Biochemist: The target is the ribonuclease P protein component from Cytophagales: MFNFPVSERLKSKKIIKQLFSKGKDEFVFPLKVKFILHQTPSSVPPQVLFTVPKRNFKHAVDRNAIKRLLKEAYRLNKHLLKDKAGNYKIATIGFVYIAKEKLPFERIQRKTILIFERFNEKTS

The starting minibinder is: GDDEPFTDEQWDVIDKFDSYKDPEDKLAFVKELIKKGEKEAVRTLRRMLRLFFDYLDDEEYKEEAEEENEEEVEKLREILKLLEAQ

Computed backbone of the complex, before any changes:
């Protein structure tokens, strides 16, 4: 039940620019997260972007390893973004990994959960 | 130095800072640490926030940094200035 299909991966440069210029912010170290909401809650799952800055990780292998951890933490916990009606308030979400070290999955997952819980508190 | 992993004790401080939803509560927490002379906690948060602002200064993300003139980022800047003054 923890699907994360390619259709949920954000690729539009226009939407990515809007996400970073107009998106709502949440910061929970090592994650900076940006959100754009639906006008009305929708059954359509969020479009998701994961970014690992080259400045902190020069080798693509390390950046891809971190992206896999971010994707897995999201995949396992995105159900927290559904309301009781099965709808999503978030249309677009972007993750930026700002630590200089590759952190264990457990820490990344715990901080991802905290962000989603905080979002639910703010939008209730 | 700045590249070493945070210890468990340092993570406790980071987690506490992150537990505050409102940036004003984060600021109050940092002021209390400074008042109590909690030097290790101050150093930990200073290092963490420097990582955040190093990201904003990154050449790849400069356009984002200019567009991120939001109230939360300005409050985190204020907090970092207090931590750097210690």
């Amino acid at each position: 039940m923890f699907n994360f299909p390619v259709s949920e991966r954000l690729k539009s440069k226009k939407i990515i620019k809007q996400l970073f210029s107009k998106g709502k912010d949440e910061f929970v170290f090592p994650l900076k997260v940006k959100f754009i909401l639906h006008q009305t809650p929708s059954s359509v799952p969020p479009q998701v972007l994961f970014t690992v800055p080259k400045r902190n990780f020069k080798h693509a292998v390390d950046r891809n390893a971190i992206k896999r951890l971010l994707k897995e933490a999201y995949r396992l916990n995105k159900h927290l973004l559904k309301d009781k009606a099965g709808n999503y308030k978030i249309a677009t979400i972007g993750f930026v990994y700002i630590a200089k070290e590759k952190l264990p999955f457990e820490r990344i997952q715990r901080k991802t959960i905290l962000i989603f819980e905080r979002f639910n508190e703010k939008t209730s | 130095g700045d590249d070493e992993p945070f210890t468990d004790e340092q993570w406790d401080v980071i987690d506490k800072f992150d537990s505050y939803k409102d940036p004003e509560d984060k600021l109050a927490f940092v002021k209390e640490l400074i008042k109590k002379g909690e030097k290790e906690a101050v150093r930990t948060l200073r290092r963490m926030l420097r990582l955040f602002f190093d990201y904003l200064d990154d050449e790849e993300y400069k356009e984002e940094a200019e567009e991120e003139n939001e109230e939360e980022v300005e409050k985190l800047r204020e907090i970092l200035k207090l931590l750097e003054a210690q």

Structural biologist: The structures and the changes in binding are all computed by a model, not measured.

Biochemist: The first step is K21Y. The binder's loop residue K21 lies against target R118 and K122 and forms a salt bridge with E121. Better, worse or a tie?

Structural biologist: A predicted tie. Tyrosine touches all three, though that bridge goes, as does one between binder D15 and target R110. Ring contact may offset the lost charge pairing. The starting design remains the reference, the best so far.

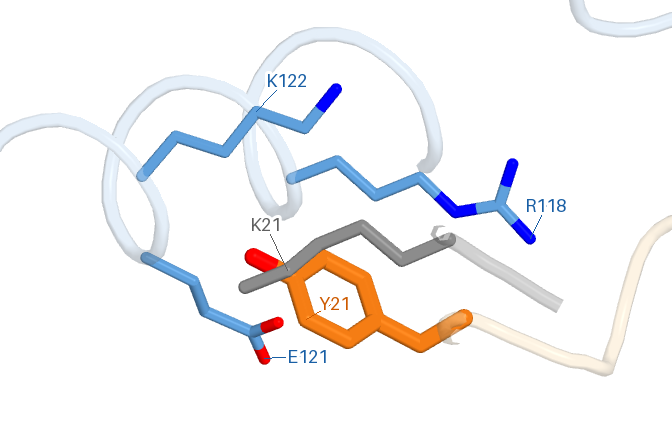
K21Y near target R118, E121 and K122, with the old side chain gray, the new one orange and target residues blue. Only one of the repeated predictions is pictured each time, with dashes for its possible hydrogen bonds; the text follows the consensus of the predictions, so the two can differ.

Biochemist: In binder helix 1, D18 touches target V28, pairs with K111 and hydrogen-bonds to F29's backbone, while its own backbone bonds to R118. Any binding benefit from D18Y?

Structural biologist: None, it's a predicted liability. The tyrosine cannot be placed reliably, so its contacts are unknown. A bulky neutral ring probably cannot reproduce aspartate's polar interactions.

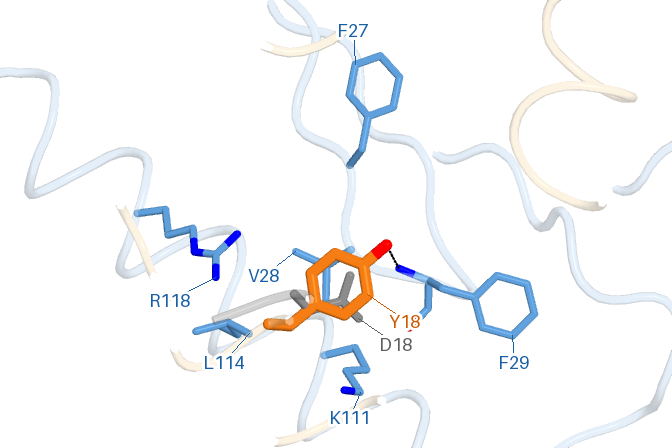
D18Y among target F27, V28, F29, K111, L114 and R118.

Biochemist: E72, in binder helix 5, only grazes target D25, E26 and F27. Verdict on E72F?

Structural biologist: Strongly beneficial in the model, and it becomes the reference. Phenylalanine settles against all three strand residues, while binder L49 gains contact with target F27, and binder V73 with target D25. The likely reason is that a ring covers this surface without bringing negative charge toward two acids.

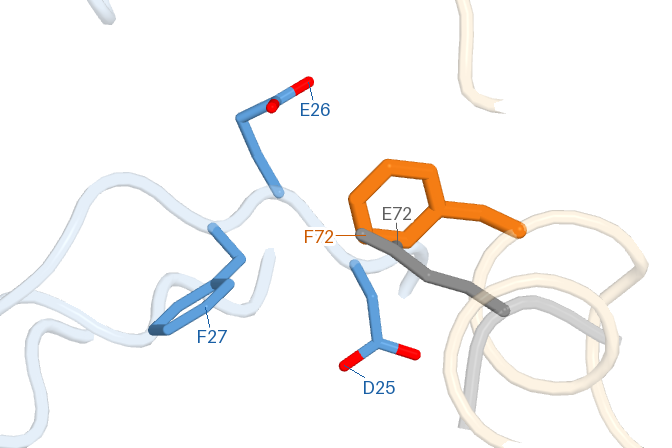
E72F beside target D25, E26 and F27.

Biochemist: W11, in binder helix 1, rests against target F29, L103 and R107. Will the target be bound less tightly after W11I?

Structural biologist: Yes, far less tightly, by prediction. Isoleucine reaches only R107, and binder P5 and F6 lose their contacts with target E101. It seems too small to span the patch that tryptophan covers.

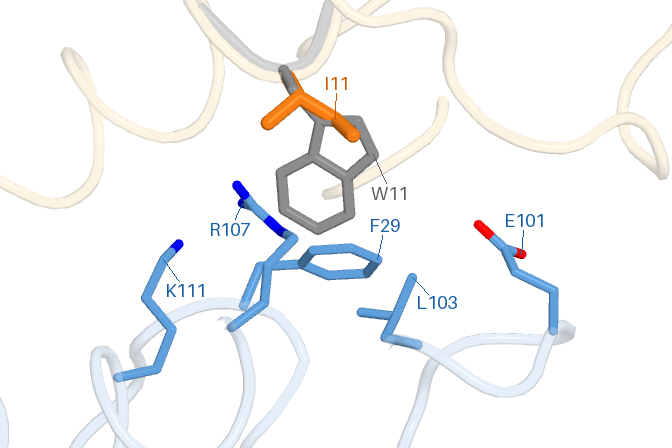
W11I with target F29, E101, L103, R107 and K111.

Biochemist: D3, in the binder's opening loop, makes a salt bridge with target K100. Is D3Q better, worse or a tie?

Structural biologist: A computed tie, so D3 stays. Glutamine still touches K100 without the charge pairing, which suggests this bridge contributes little.

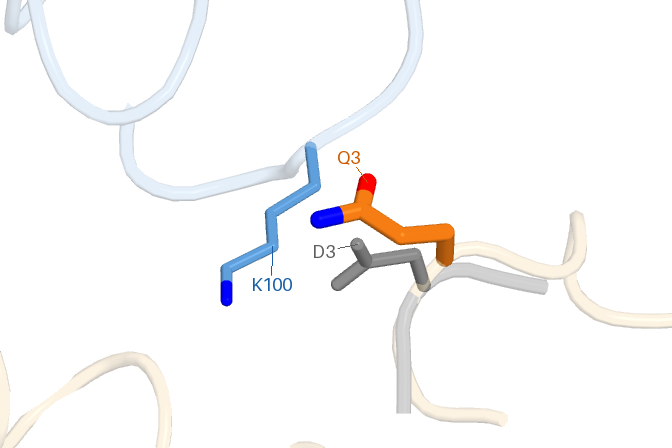
D3Q next to target K100.

Biochemist: Back to binder W11 and its contacts with target F29, L103 and R107. Does W11Q bring any benefit?

Structural biologist: No, it's predicted to hurt. Glutamine keeps only R107, and contacts shift elsewhere, with binder Y61 leaving target F20 for T51 and P53. Both replacements give up F29 and L103, pointing to a need for tryptophan's broad ring.

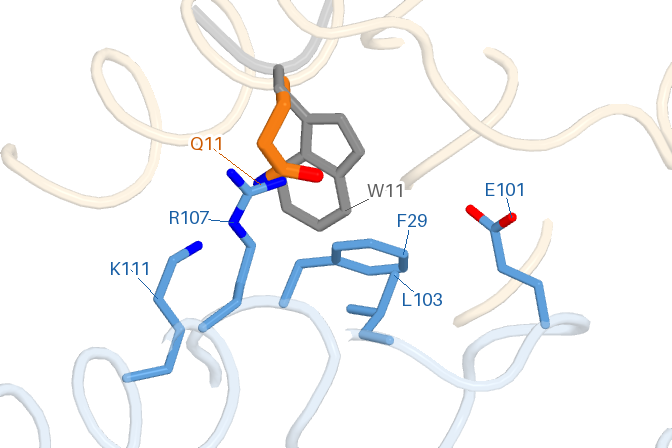
W11Q with target F29, E101, L103, R107 and K111.

Biochemist: L56, in binder helix 3, hardly reaches target K32. What's the verdict on L56V?

Structural biologist: Beneficial, as modelled, and it joins the reference. Valine sits against K32, and binder D58 gains a salt bridge with target R55, although some contacts go, including binder D3's bridge to target K100. The shorter side chain may let this helix settle more snugly.

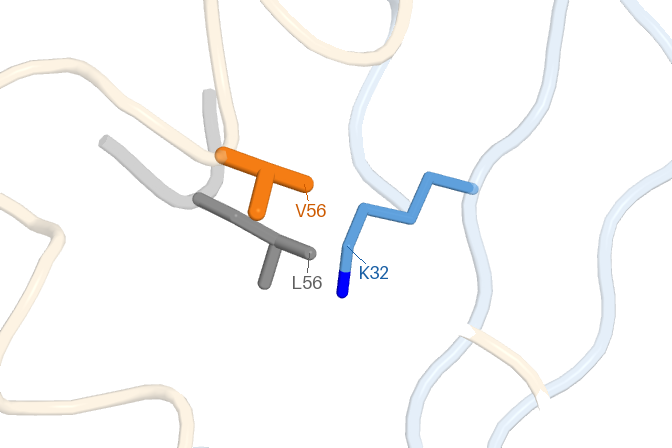
L56V beside target K32.

Biochemist: I14, in binder helix 1, leans on target F29. Will I14Y loosen the hold?

Structural biologist: Yes, predicted binding is much weaker. The tyrosine's position is too uncertain to assign contacts. Crowding is plausible, since binder F6, W11, M48 and L51 also gather around that target ring.

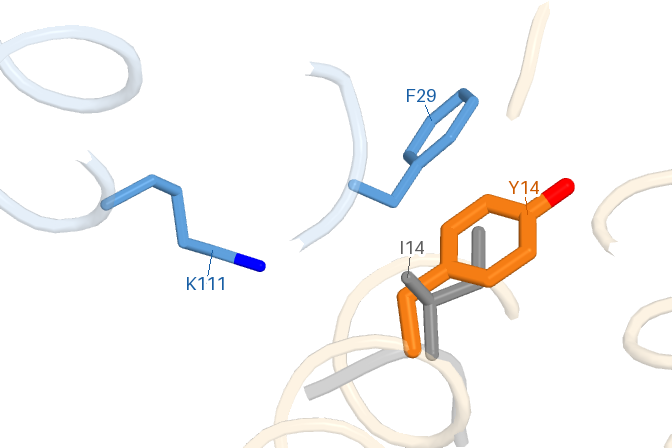
I14Y near target F29 and K111.

Biochemist: E64, in binder helix 4, just brushes target S21. Would you tag E64M as better, worse or a tie?

Structural biologist: Better in the prediction, so the reference takes it. Methionine lies against target F20, and salt bridges appear from binder E66 and E68 to target K17 and K32, respectively. A flexible nonpolar chain probably suits that aromatic surface better than a carboxylate does.

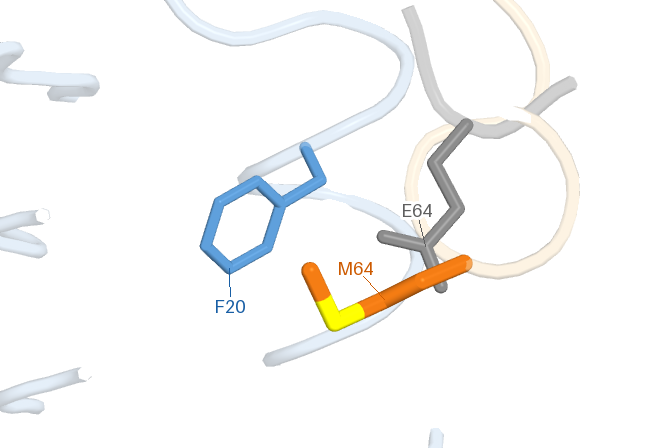
E64M by target F20, with the old binder overlaid on the new pose.

Biochemist: D8, in binder helix 1, has no consistent contact with the target. Any gain from D8E?

Structural biologist: No predicted benefit, no harm, and D8 stays. The longer glutamate reaches target R107 to form a salt bridge, but the cost of shedding water and fixing a flexible chain may cancel the attraction.

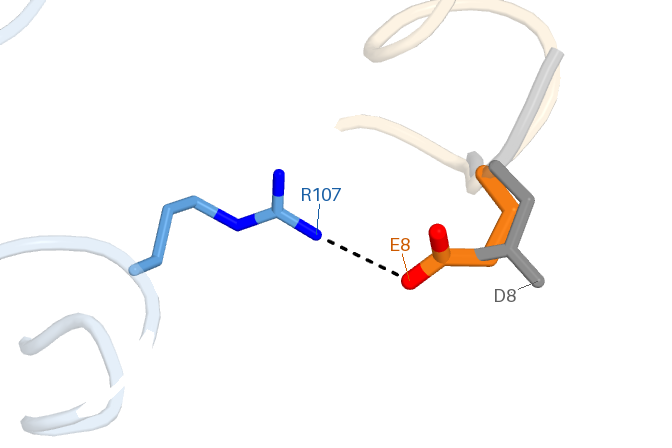
D8E near target R107.

Biochemist: In this reference, binder K21 touches target R118 and hydrogen-bonds to its backbone. Your verdict on K21W?

Structural biologist: Detrimental, according to the model. Tryptophan touches target E26, R118 and K122 but lacks the hydrogen bond. Since tyrosine ties earlier, lost charge alone is an unlikely explanation; the larger ring may fit awkwardly.

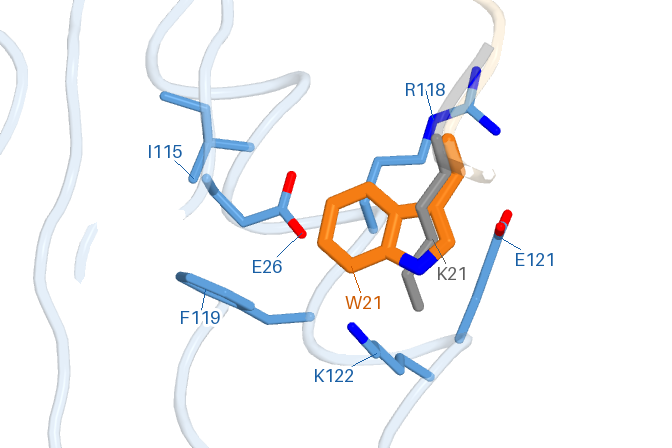
K21W among target E26, I115, R118, F119, E121 and K122.

Biochemist: Binder F72 covers target D25, E26 and F27. Will binding be less tight after F72R?

Structural biologist: Yes, it's expected to weaken. Arginine contacts E26 and forms a salt bridge with it, but leaves D25 and F27, while binder E70 comes close to the similarly charged target D25. Despite the nearby acids, aromatic coverage appears to matter more here than either charge.

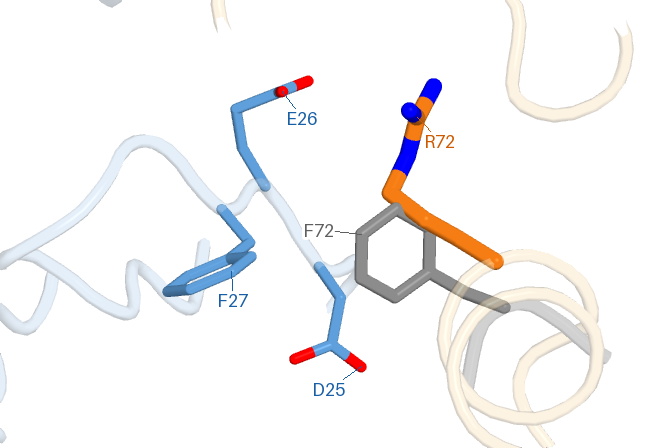
F72R beside target D25, E26 and F27.

Biochemist: The binder's loop residue D58 lies against target R55 and pairs with its charge. Better, worse or a tie for D58N?

Structural biologist: A tie, as computed, leaving the reference unchanged. Asparagine keeps the contact without the salt bridge, and binder K21 picks up target K122. A similar shape seems to be enough.

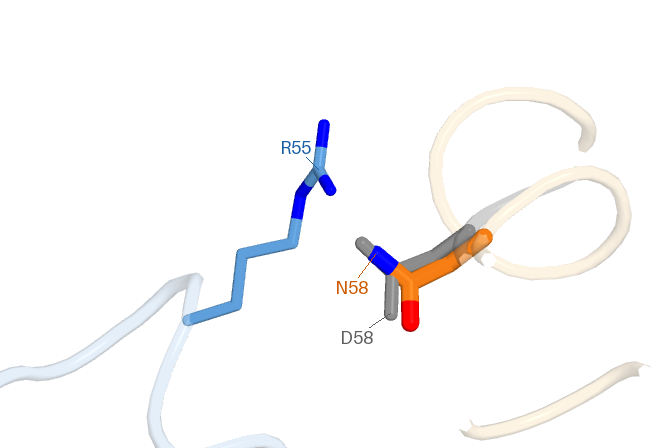
D58N next to target R55.

Biochemist: Binder D18 still engages target V28, F29, K111 and R118. Is there any benefit in D18E?

Structural biologist: None, it's a large predicted liability. Glutamate retains the V28 contact and the hydrogen bonds with F29 and R118, but loses the salt bridge to K111. With tyrosine also unfavorable, I infer that this site needs a negative charge at aspartate's exact reach.

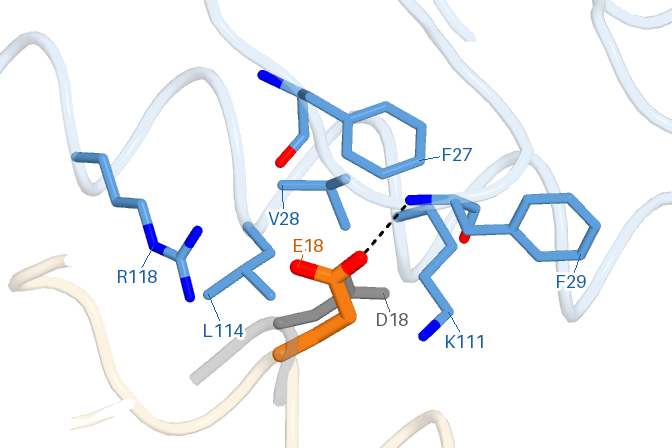
D18E among target F27, V28, F29, K111, L114 and R118.

Biochemist: L49, in binder helix 3, now only skims target F27. Verdict on L49I?

Structural biologist: Severely detrimental in the prediction. Isoleucine also just skims F27, so that contact doesn't explain it. Elsewhere, binder F52 loses target I98, binder V56 and Y61 lose interactions with target K32, and binder E70 approaches target K24 and D25. Branching next to the backbone may disturb how the binder's helices fit together.

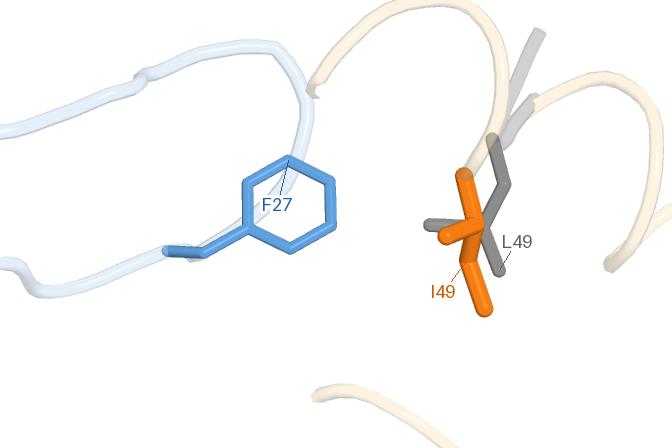
L49I near target F27.

Biochemist: Y55, in binder helix 3, nestles against target K32, P53, V96 and I98. Will the target be held less tightly after Y55F?

Structural biologist: No, more tightly, the model predicts, and this becomes the reference. Phenylalanine keeps the same partners, though binder Y61 loses its hydrogen bond to target K32. Removing the hydroxyl probably avoids burying a polar group in a largely nonpolar patch.

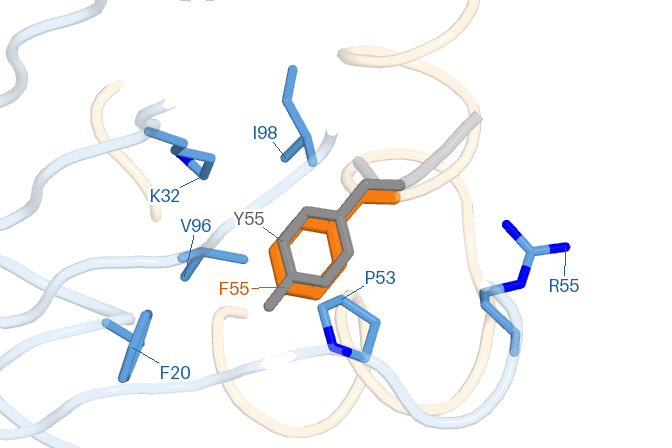
Y55F among target F20, K32, P53, R55, V96 and I98.

Biochemist: With F55 in place, binder D58 still bridges to target R55. Is D58N now better, worse or a tie?

Structural biologist: Again a predicted tie, so D58 stays. Asparagine simply touches R55, while target K100 switches its salt bridge from binder D3 to binder D54. The charge at 58 looks dispensable in both backgrounds.

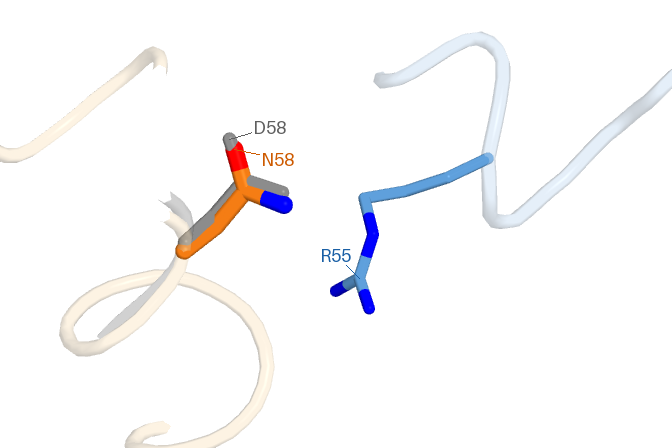
D58N alongside target R55.

Biochemist: P5, in the binder's opening loop, touches target E101. Any binding benefit from P5R?

Structural biologist: Neither benefit nor harm is predicted, and P5 stays. Arginine touches E101 without forming a salt bridge. Binder E4 gains contact with target K100 as binder D3 loses its bridge there, so this loop seems able to trade contacts cheaply.

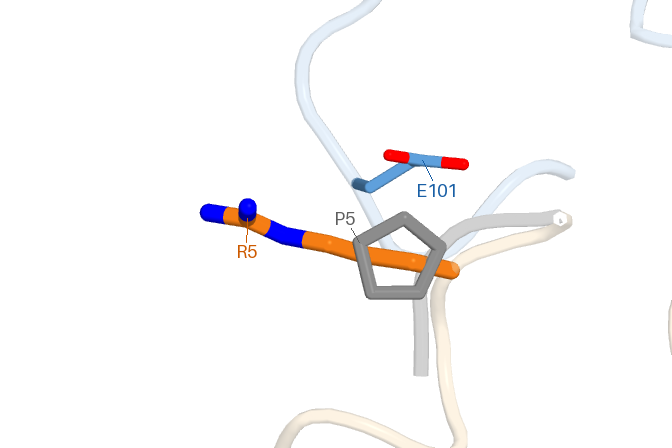
P5R next to target E101.

Biochemist: Which design comes out best overall?

Structural biologist: The one carrying L56V+E64M+E72F+Y55F. It is predicted to bind far better than the start, with a confidently modelled interface. Its sequence is: GDDEPFTDEQWDVIDKFDSYKDPEDKLAFVKELIKKGEKEAVRTLRRMLRLFFDFVDDEEYKEMAEEENEEFVEKLREILKLLEAQ

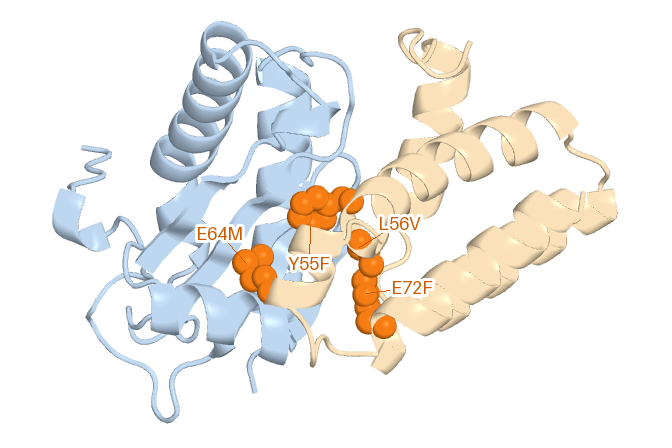
The final complex, with the target pale blue, the binder pale orange and side chains that differ from the start as orange spheres.

Biochemist: So what does this target want from a binder?

Structural biologist: The predictions favor closely fitted nonpolar side chains. That means tryptophan at binder position 11 over target F29 and L103, isoleucine at 14 beside target F29, and phenylalanine at 72 across target D25 to F27. They also favor phenylalanine at 55 against target P53, V96 and I98, compact valine at 56 by target K32, and methionine at 64 on target F20. Binder M48, L51 and F52 line the interface too, though no substitution tests them.

Among the binder's polar residues, the clearest preference is for a short acid at 18, paired with target K111. Salt bridges from binder positions 3, 8 and 58 make little computed difference. The predictions disfavor shrinking binder W11, putting tyrosine at 14 or 18 or tryptophan at 21, and placing either charge at 72. They also warn against trusting mild-looking substitutions, since D18E and L49I both carry large predicted penalties.